# Mutating an antibody Fv against an Acinetobacter regulator

The target is a helix-turn-helix transcriptional regulator from Acinetobacter, possibly just one domain of it: MTYKDEFFPLEGTLFLEKCAALIKEERLSRKLRQQDICEMVNISLSTFKRLEQASPKVELGSFIKVLWYLNILDDISKVLPTPNKDIDSQRVRLKKISWEDF

The starting binder is an antibody Fv: VH: DVQLQESGPSLVKPSQTLSLTCSVTGDSVTSRAWSWIRKFPGNRLEYMGYVDNDGGTDYNPSLKSRISITRDTSKNQYYLDLNSVTTEDTATYYCANWSLEYWGQGTLVTVSA VL: DIVLTQSPATLSVTPGNSVSLSCRASQSKPNFIHWYQQKSHESPRLLIKFTNFLESGIPSRFSGSGSGTDFTLSINSVETEDFGMYFCQQYHGAHPTFGGGTKLEIK

Folding the sequences together gives this model.
């Protein structure tokens, strides 16, 4: 079975809806049309429309550029914890498996 | 590549309408917003306004009663009309896209009697 | 509505020396400043967008920096082709505003 009818977490949907609302609110407060932002950050209008529709399928780079242009990205970044966990290994090691077992 | 070229008269009398044309090549006038900017003697730049890809306009409030920006999609051109000019409207006029990446060469318009 | 004040109005420099041009915004609303060069009888040429992103084809001796209300264009080792007018420009909304310009001239 493929995941073409794939799972997407409810918390992710709610997050994207909040981002879409913030994007639309900030755009309108600046009296910008969708096309204005698209021209500034070099993304297609169809991509921008999907951002404001909270689509989970928008390219991450396009999403980040819009958040950055509208000064929303900094607000999100401030709430992320600084990476500083003490990690024993840079990778997870697999147990050695003999090919004869397969 | 996108190219823009201004055309129109170089001399206009006071109280007349200044009319300029911008010819766009390498892009469609309907693909983005297009602007007019002018530079006065003494090097001050003033943004005048734009026409968007749907034909909507937005103008500098200082010019709103006198300015009109229009387009002709069949000719791939857009236009500036500035009414009731005075000698203070003497400037070099530029067309450009809205993000101001592509500029025309500019055309000097002198307003004098 | 947002005024950009450029200083100095004129800057005289010997080729090979480095300079910095100032642009101050009247409000901290614009996060970004764009920089243009205009030589005599030419149209403005975009040098730097979004404060510090160098446009393709612009020499690496140009750089931009700043935040809040204070922004700077730096030119390391000025060359004779660099003389001319420099303008800063901002977008907070749909209508840009420009600084009054700095003339860079040979000393």
């Amino acid at each position: 079975m493929t995941y073409k009818d794939e799972f997407f977490p409810l918390e992710g949907t709610l997050f994207l809806e909040k981002c879409a609302a913030l994007i639309k609110e900030e755009r309108l407060s600046r009296k910008l049309r969708q096309q204005d932002i698209c021209e500034m950050v070099n993304i297609s209008l169809s991509t921008f429309k999907r951002l404001e529709q909270a689509s989970p399928k928008v390219e991450l780079g396009s999403f980040i550029k819009v958040l950055w242009y509208l000064n929303i990205l900094d607000d999100i970044s401030k709430v992320l914890p600084t990476p500083n966990k003490d990690i024993d290994s840079q990778r997870v090691r697999l147990k050695k498996i003999s090919w004869e077992d397969f | 590549d996108v190219q823009l070229q201004e055309s129109g008269p170089s001399l206009v009398k006071p109280s007349q309408t200044l009319s300029l044309t911008c010819s766009v090549t390498g892009d469609s006038v309907t693909s983005r917003a297009w602007s007019w900017i002018r530079k006065f003697p003494g090097n001050r730049l003033e943004y005048m306004g734009y026409v968007d890809n749907d034909g909507g306009t937005d103008y500098n409030p200082s010019l709103k009663s006198r300015i009109s920006i229009t387009r002709d999609t069949s000719k791939n051109q857009y236009y500036l009309d500035l009414n009731s000019v005075t000698t203070e409207d003497t400037a070099t006029y530029y067309c450009a896209n809205w993000s101001l990446e592509y500029w025309g060469q500019g055309t000097l318009v002198t307003v004098s009697a | 509505d947002i005024v950009l004040t450029q200083s100095p109005a004129t800057l005289s420099v010997t080729p090979g020396n480095s300079v910095s041009l100032s642009c101050r915004a009247s409000q901290s609303k614009p996060n970004f400043i764009h920089w243009y060069q205009q030589k005599s009888h030419e149209s403005p040429r975009l040098l730097i967008k979004f404060t510090n992103f160098l446009e393709s084809g612009i020499p690496s001796r140009f750089s931009g920096s700043g935040s809040g209300t204070d922004f700077t264009l730096s030119i390391n080792s000025v060359e004779t082709e660099d003389f001319g007018m420099y303008f800063c420009q901002q977008y907070h909304g749909a209508h840009p505003t420009f600084g009054g310009g700095t003339k860079l001239e040979i000393k």

The site combines helical target residues, including Q35, D36, E39, M40, W68 and Y69, with R30 at a helix end and loop residues K31, L32, R33 and N71. Numbering runs sequentially along each chain, and binder residues are marked heavy-chain or light-chain. All structures and binding outcomes here are computer predictions, not measurements. Each variant is built on, and compared with, the working design, meaning the best one so far.

## 1. Heavy-chain A33L + light-chain G93E

Here's what A33L + G93E does: it raises predicted affinity greatly. In CDR-H1, leucine rests against target E39, which alanine only grazed. In CDR-L3, glutamate lies along target R30 and forms a salt bridge with K31, where glycine hardly reached the surface. Heavy-chain N97 and S99 lose their hydrogen bonds to E39, apparently an affordable cost. Either mutation could drive the gain, and both carry forward.

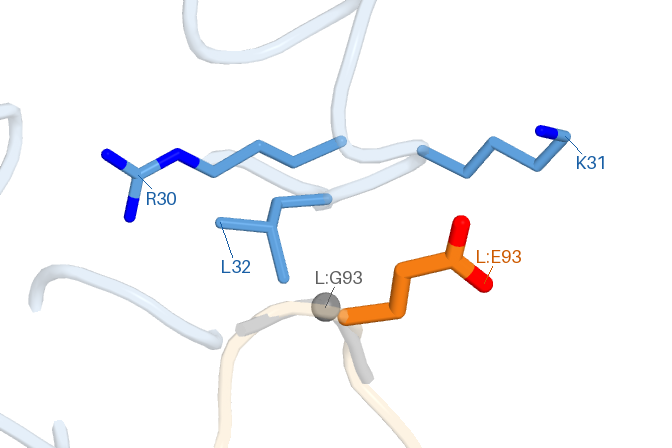
Light-chain G93E beside target R30, K31 and L32, with the old side chain gray, the new one orange and the target blue. Throughout, dashed lines are the polar contacts of just the one model drawn; the text goes by what most predictions agree on, which may be fewer bonds.

## 2. Heavy-chain D52F + light-chain F53I

The predicted outcome of D52F + F53I is a large loss of binding. The variant cannot be placed reliably on the target, so its contacts are unknown. Heavy-chain D52 formed a salt bridge with target R33, which phenylalanine cannot do, while light-chain F53 had no stable contact. That points to D52F without isolating it. Both are dropped.

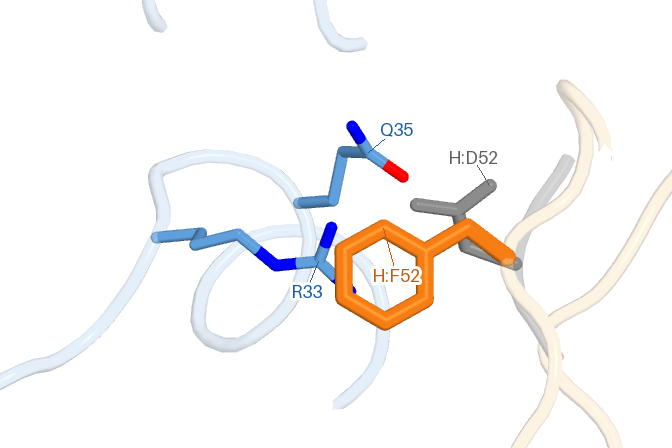
Heavy-chain D52F near target R33 and Q35, with the variant laid onto the earlier design's pose.

## 3. Heavy-chain N53T + light-chain Y91H

The N53T + Y91H variant is predicted to bind better. In CDR-H2, threonine hydrogen-bonds to target Q35, which asparagine only brushed. In CDR-L3, histidine keeps tyrosine's contact with target M40 and adds a backbone hydrogen bond with Y69. Better-placed polar partners may explain the gain, though neither mutation is tested alone. Both join the working design.

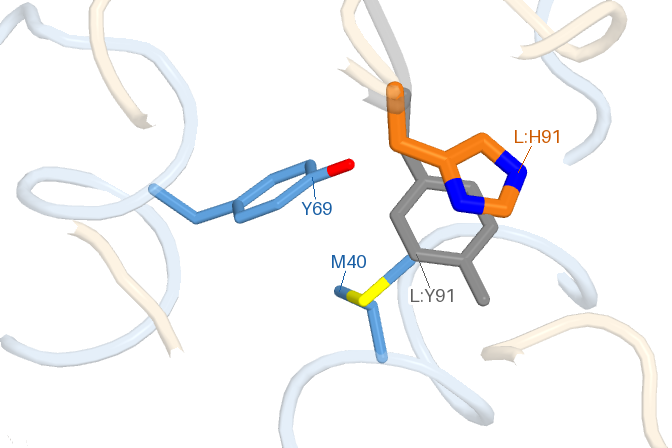
Light-chain Y91H beside target M40 and Y69.

## 4. Heavy-chain W98K

With W98K in place, the binder is expected to match the working design. This CDR-H3 tryptophan covers target L32, D36, E39 and M40. Lysine retains only the acidic residues, without forming a salt bridge. Its positive charge may offset the lost hydrophobic contact. Tryptophan stays.

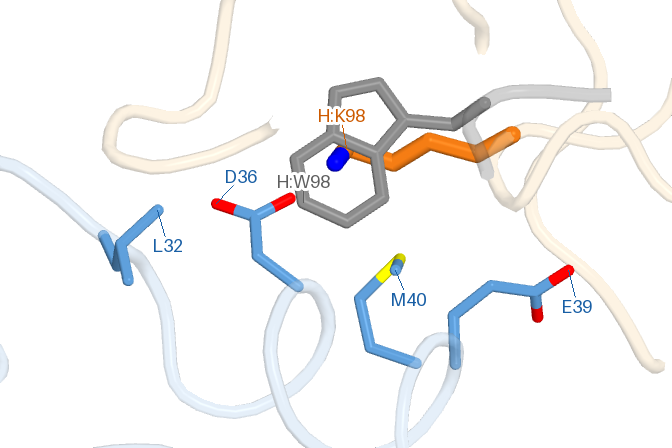
Heavy-chain W98K with target L32, D36, E39 and M40.

## 5. Heavy-chain N97Y

N97Y leaves predicted affinity about unchanged. Asparagine only skims target E39, and tyrosine finds no lasting partner. Heavy-chain R32 gains a salt bridge to E39 while light-chain H91 loses its bond with target Y69, changes that may cancel. The mutation is set aside.

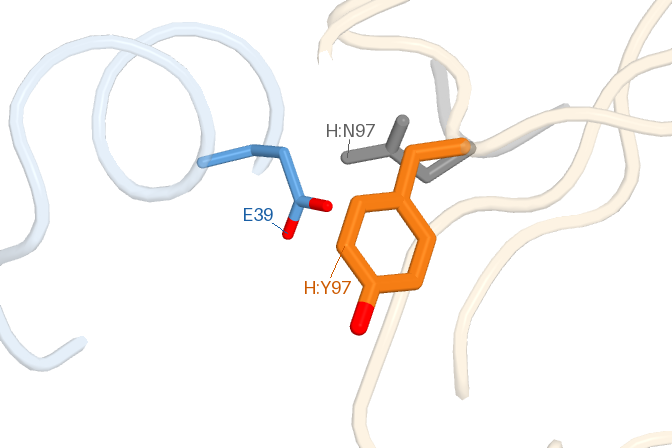
Heavy-chain N97Y near target E39.

## 6. Heavy-chain Y50N

The computed outcome of Y50N is no real change in binding. Tyrosine's hydrogen bond to target D36 gives way to one from asparagine to R33, and heavy-chain T57 loses its backbone bond with R33. This CDR-H2 position seems able to trade polar partners. Tyrosine remains.

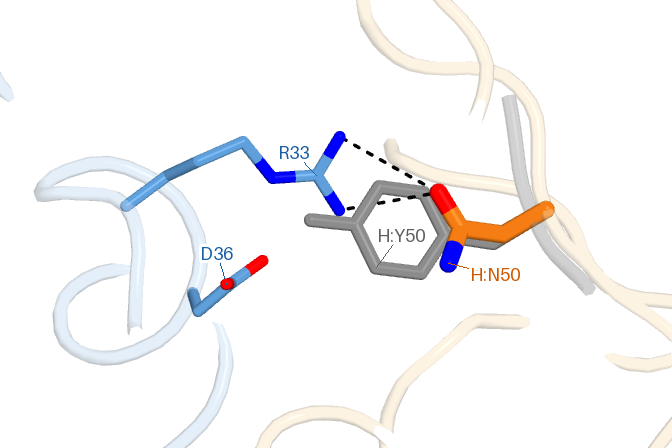
Heavy-chain Y50N with target R33 and D36.

## 7. Heavy-chain W98Y

The W98Y variant binds the target better in the prediction. Tyrosine keeps contact with target D36 and M40 but gives up L32 and E39, while heavy-chain Y50 settles against target R33. The smaller ring may fit more comfortably and leave its neighbours room, so covering more surface is not necessarily an advantage. W98Y carries forward.

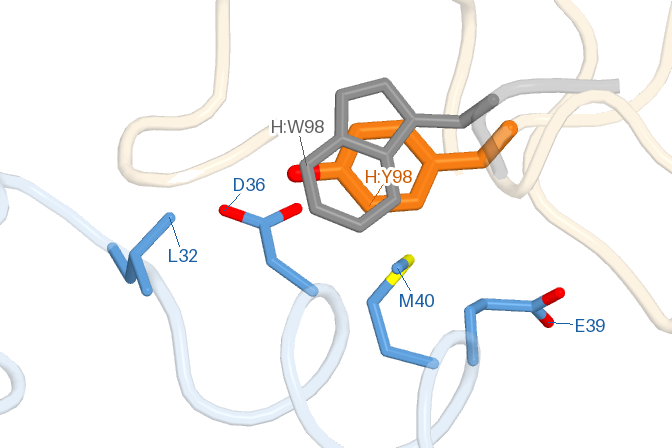
Heavy-chain W98Y with target L32, D36, E39 and M40.

## 8. Heavy-chain L33I

With L33I in place, modelled binding roughly equals that of the working design. Leucine now touches target Q35, D36 and E39. Isoleucine loses D36, while heavy-chain Y98 picks up E39. Either branched hydrocarbon side chain seems to fill this space, and leucine stays.

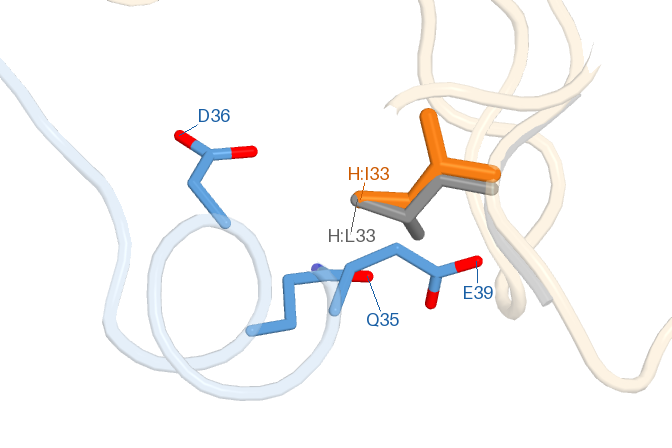
Heavy-chain L33I against target Q35, D36 and E39.

## 9. Heavy-chain T57E + light-chain F53Q

Here's what T57E + F53Q does: it keeps predicted affinity about level. Glutamate might be expected to pair with target R33, but it loses even threonine's faint contact. In CDR-L2, glutamine only brushes target W68, where phenylalanine now rests. Both positions look peripheral, and neither mutation is kept.

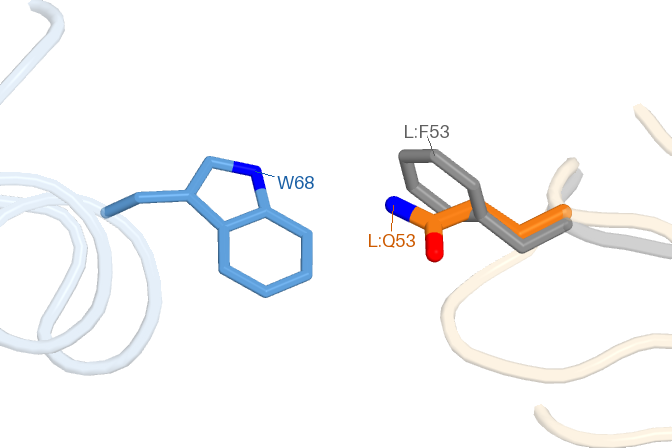
Light-chain F53Q beside target W68.

## 10. Light-chain F32Y

The predicted outcome of F32Y is a loss of binding. This CDR-L1 ring sits against target W68 and Y69. Tyrosine preserves that packing and adds hydrogen bonds to N71 and the W68 backbone, so the contacts do not explain the loss. Perhaps stripping water from the hydroxyl costs more than those bonds repay. Phenylalanine stays.

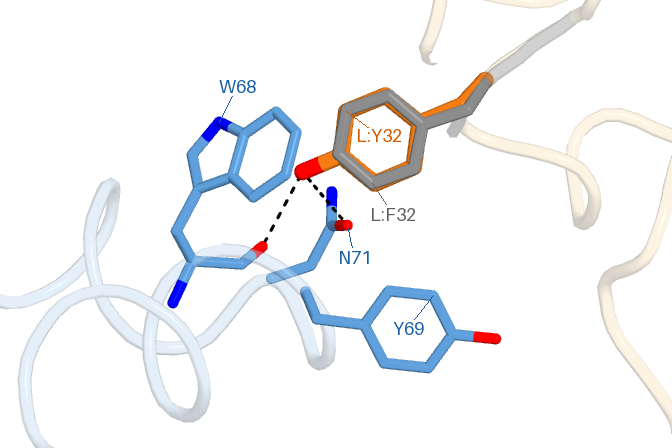
Light-chain F32Y with target W68, Y69 and N71.

## 11. Light-chain F32G

The F32G variant is predicted to bind far worse. Glycine has no side chain to meet target W68 and Y69, and light-chain E93 also loses its salt bridge with target K31. The ring probably supplies hydrophobic packing and steadies the nearby interface. It is retained.

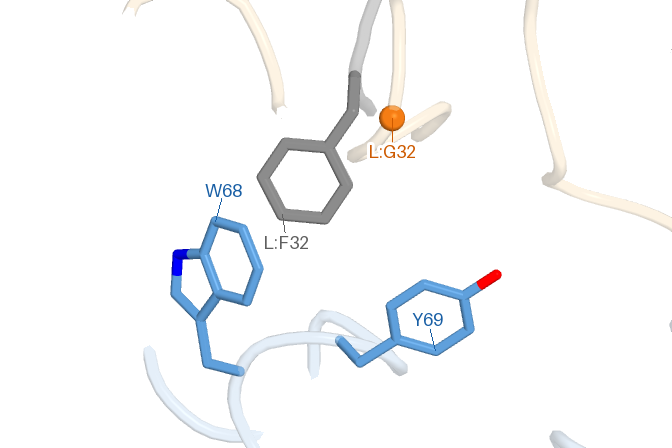
Light-chain F32G near target W68 and Y69.

## 12. Heavy-chain Y98F + S99G

With Y98F + S99G in place, the binder is expected to match the working design. Phenylalanine keeps tyrosine's contacts with target D36 and M40 and adds E39. Glycine, like serine, only grazes E39 and M40. Neither hydroxyl appears essential, and the working design stands.

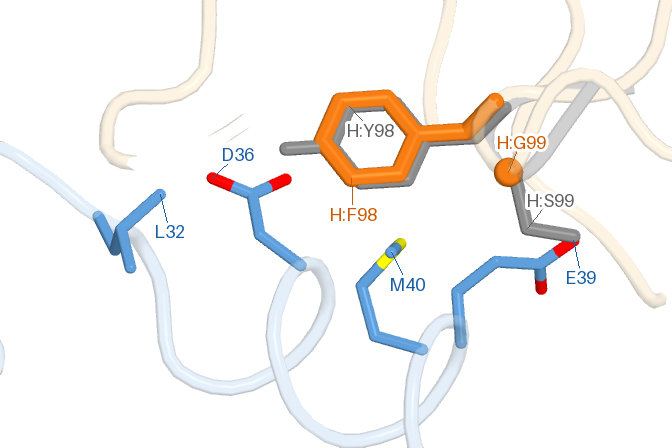
Heavy-chain Y98F + S99G with target L32, D36, E39 and M40.

## 13. Heavy-chain L33A + Y98W

Restoring starting residues with L33A + Y98W lowers predicted affinity. Alanine gives up leucine's packing along target Q35, D36 and E39. Tryptophan regains L32 and E39, but heavy-chain Y50 loses its hold on R33 and D36, and heavy-chain D52 sits near the like-charged D36. Tryptophan already trailed tyrosine in variant 7, so alanine's share is unclear. Neither is kept.

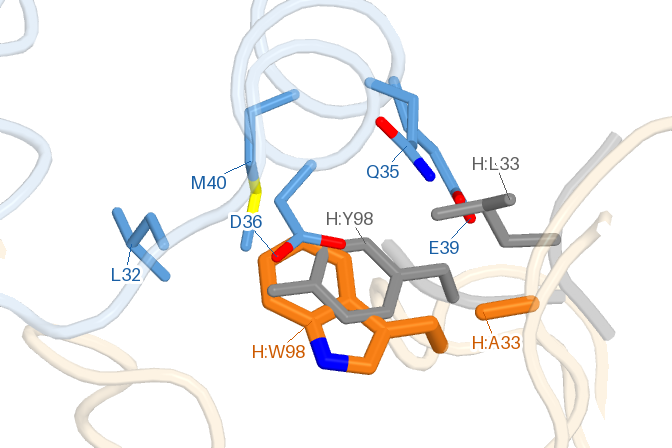
Heavy-chain L33A + Y98W with target L32, Q35, D36, E39 and M40.

## 14. Heavy-chain Y98W + light-chain E93G

The computed outcome of Y98W + E93G is weaker binding. Glycine forfeits glutamate's contact with target R30 and its salt bridge to K31. Tryptophan again spreads onto target L32 and E39 while heavy-chain Y50 loses its packing against R33, consistent with crowding. The two effects cannot be separated, and both mutations are dropped.

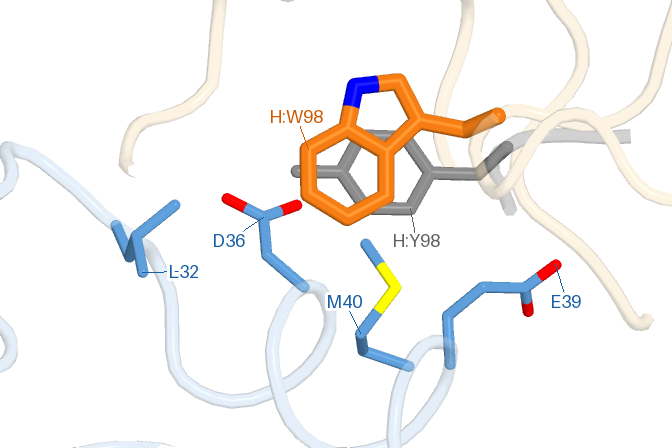
Heavy-chain Y98W with target L32, D36, E39 and M40.

## 15. Heavy-chain S31T + light-chain F53Y

The S31T + F53Y variant is predicted to bind about the same. Threonine, like serine, only skims target E39. Tyrosine loses phenylalanine's contact with target W68, again suggesting that this contact is dispensable. Neither carries forward.

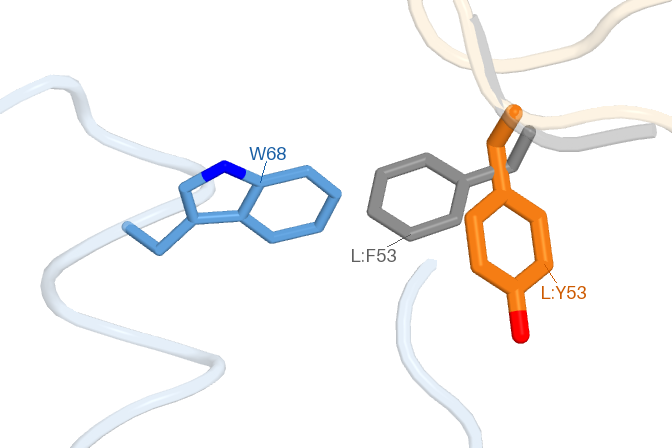
Light-chain F53Y near target W68.

## What this target wants

The best design is variant 7, carrying heavy-chain A33L + N53T + W98Y and light-chain Y91H + G93E. It has a confidently modelled interface and is predicted to bind far better than the starting Fv.

Its sequence is: VH: DVQLQESGPSLVKPSQTLSLTCSVTGDSVTSRLWSWIRKFPGNRLEYMGYVDTDGGTDYNPSLKSRISITRDTSKNQYYLDLNSVTTEDTATYYCANYSLEYWGQGTLVTVSA VL: DIVLTQSPATLSVTPGNSVSLSCRASQSKPNFIHWYQQKSHESPRLLIKFTNFLESGIPSRFSGSGSGTDFTLSINSVETEDFGMYFCQQHHEAHPTFGGGTKLEIK

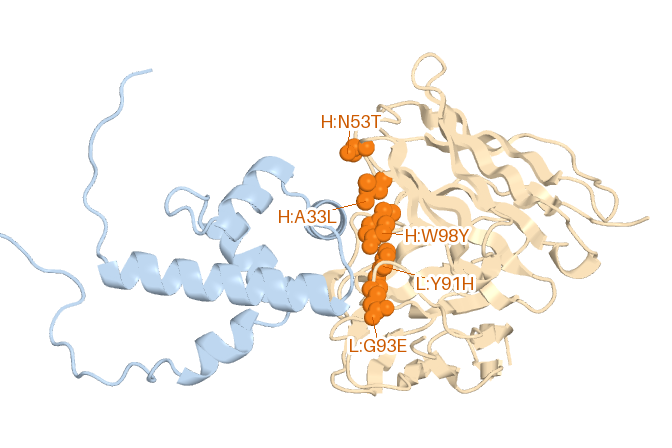
The final complex, with the target pale blue, the binder pale orange and side chains that differ from the start as orange spheres.

The predictions favor aromatic packing around target W68, Y69 and M40. Phenylalanine at light-chain 32 has the clearest support, with light-chain F50 and H91 alongside it in the model. Along target Q35 to M40, they favor tyrosine or phenylalanine at heavy-chain 98 and leucine or isoleucine at heavy-chain 33.

The favored designs also meet the target's basic residues with acids: heavy-chain D52 for R33 and light-chain E93 for K31. They place a small polar threonine at heavy-chain 53, near target Q35. These preferences are less certain, since they come from paired mutations.

Heavy-chain 31, 50, 57, 97 and 99 and light-chain 53 show some tolerance for change. The predictions argue against removing or hydroxylating the light-chain F32 ring, restoring tryptophan at heavy-chain 98 and, probably, replacing heavy-chain D52 with a bulky hydrophobic residue.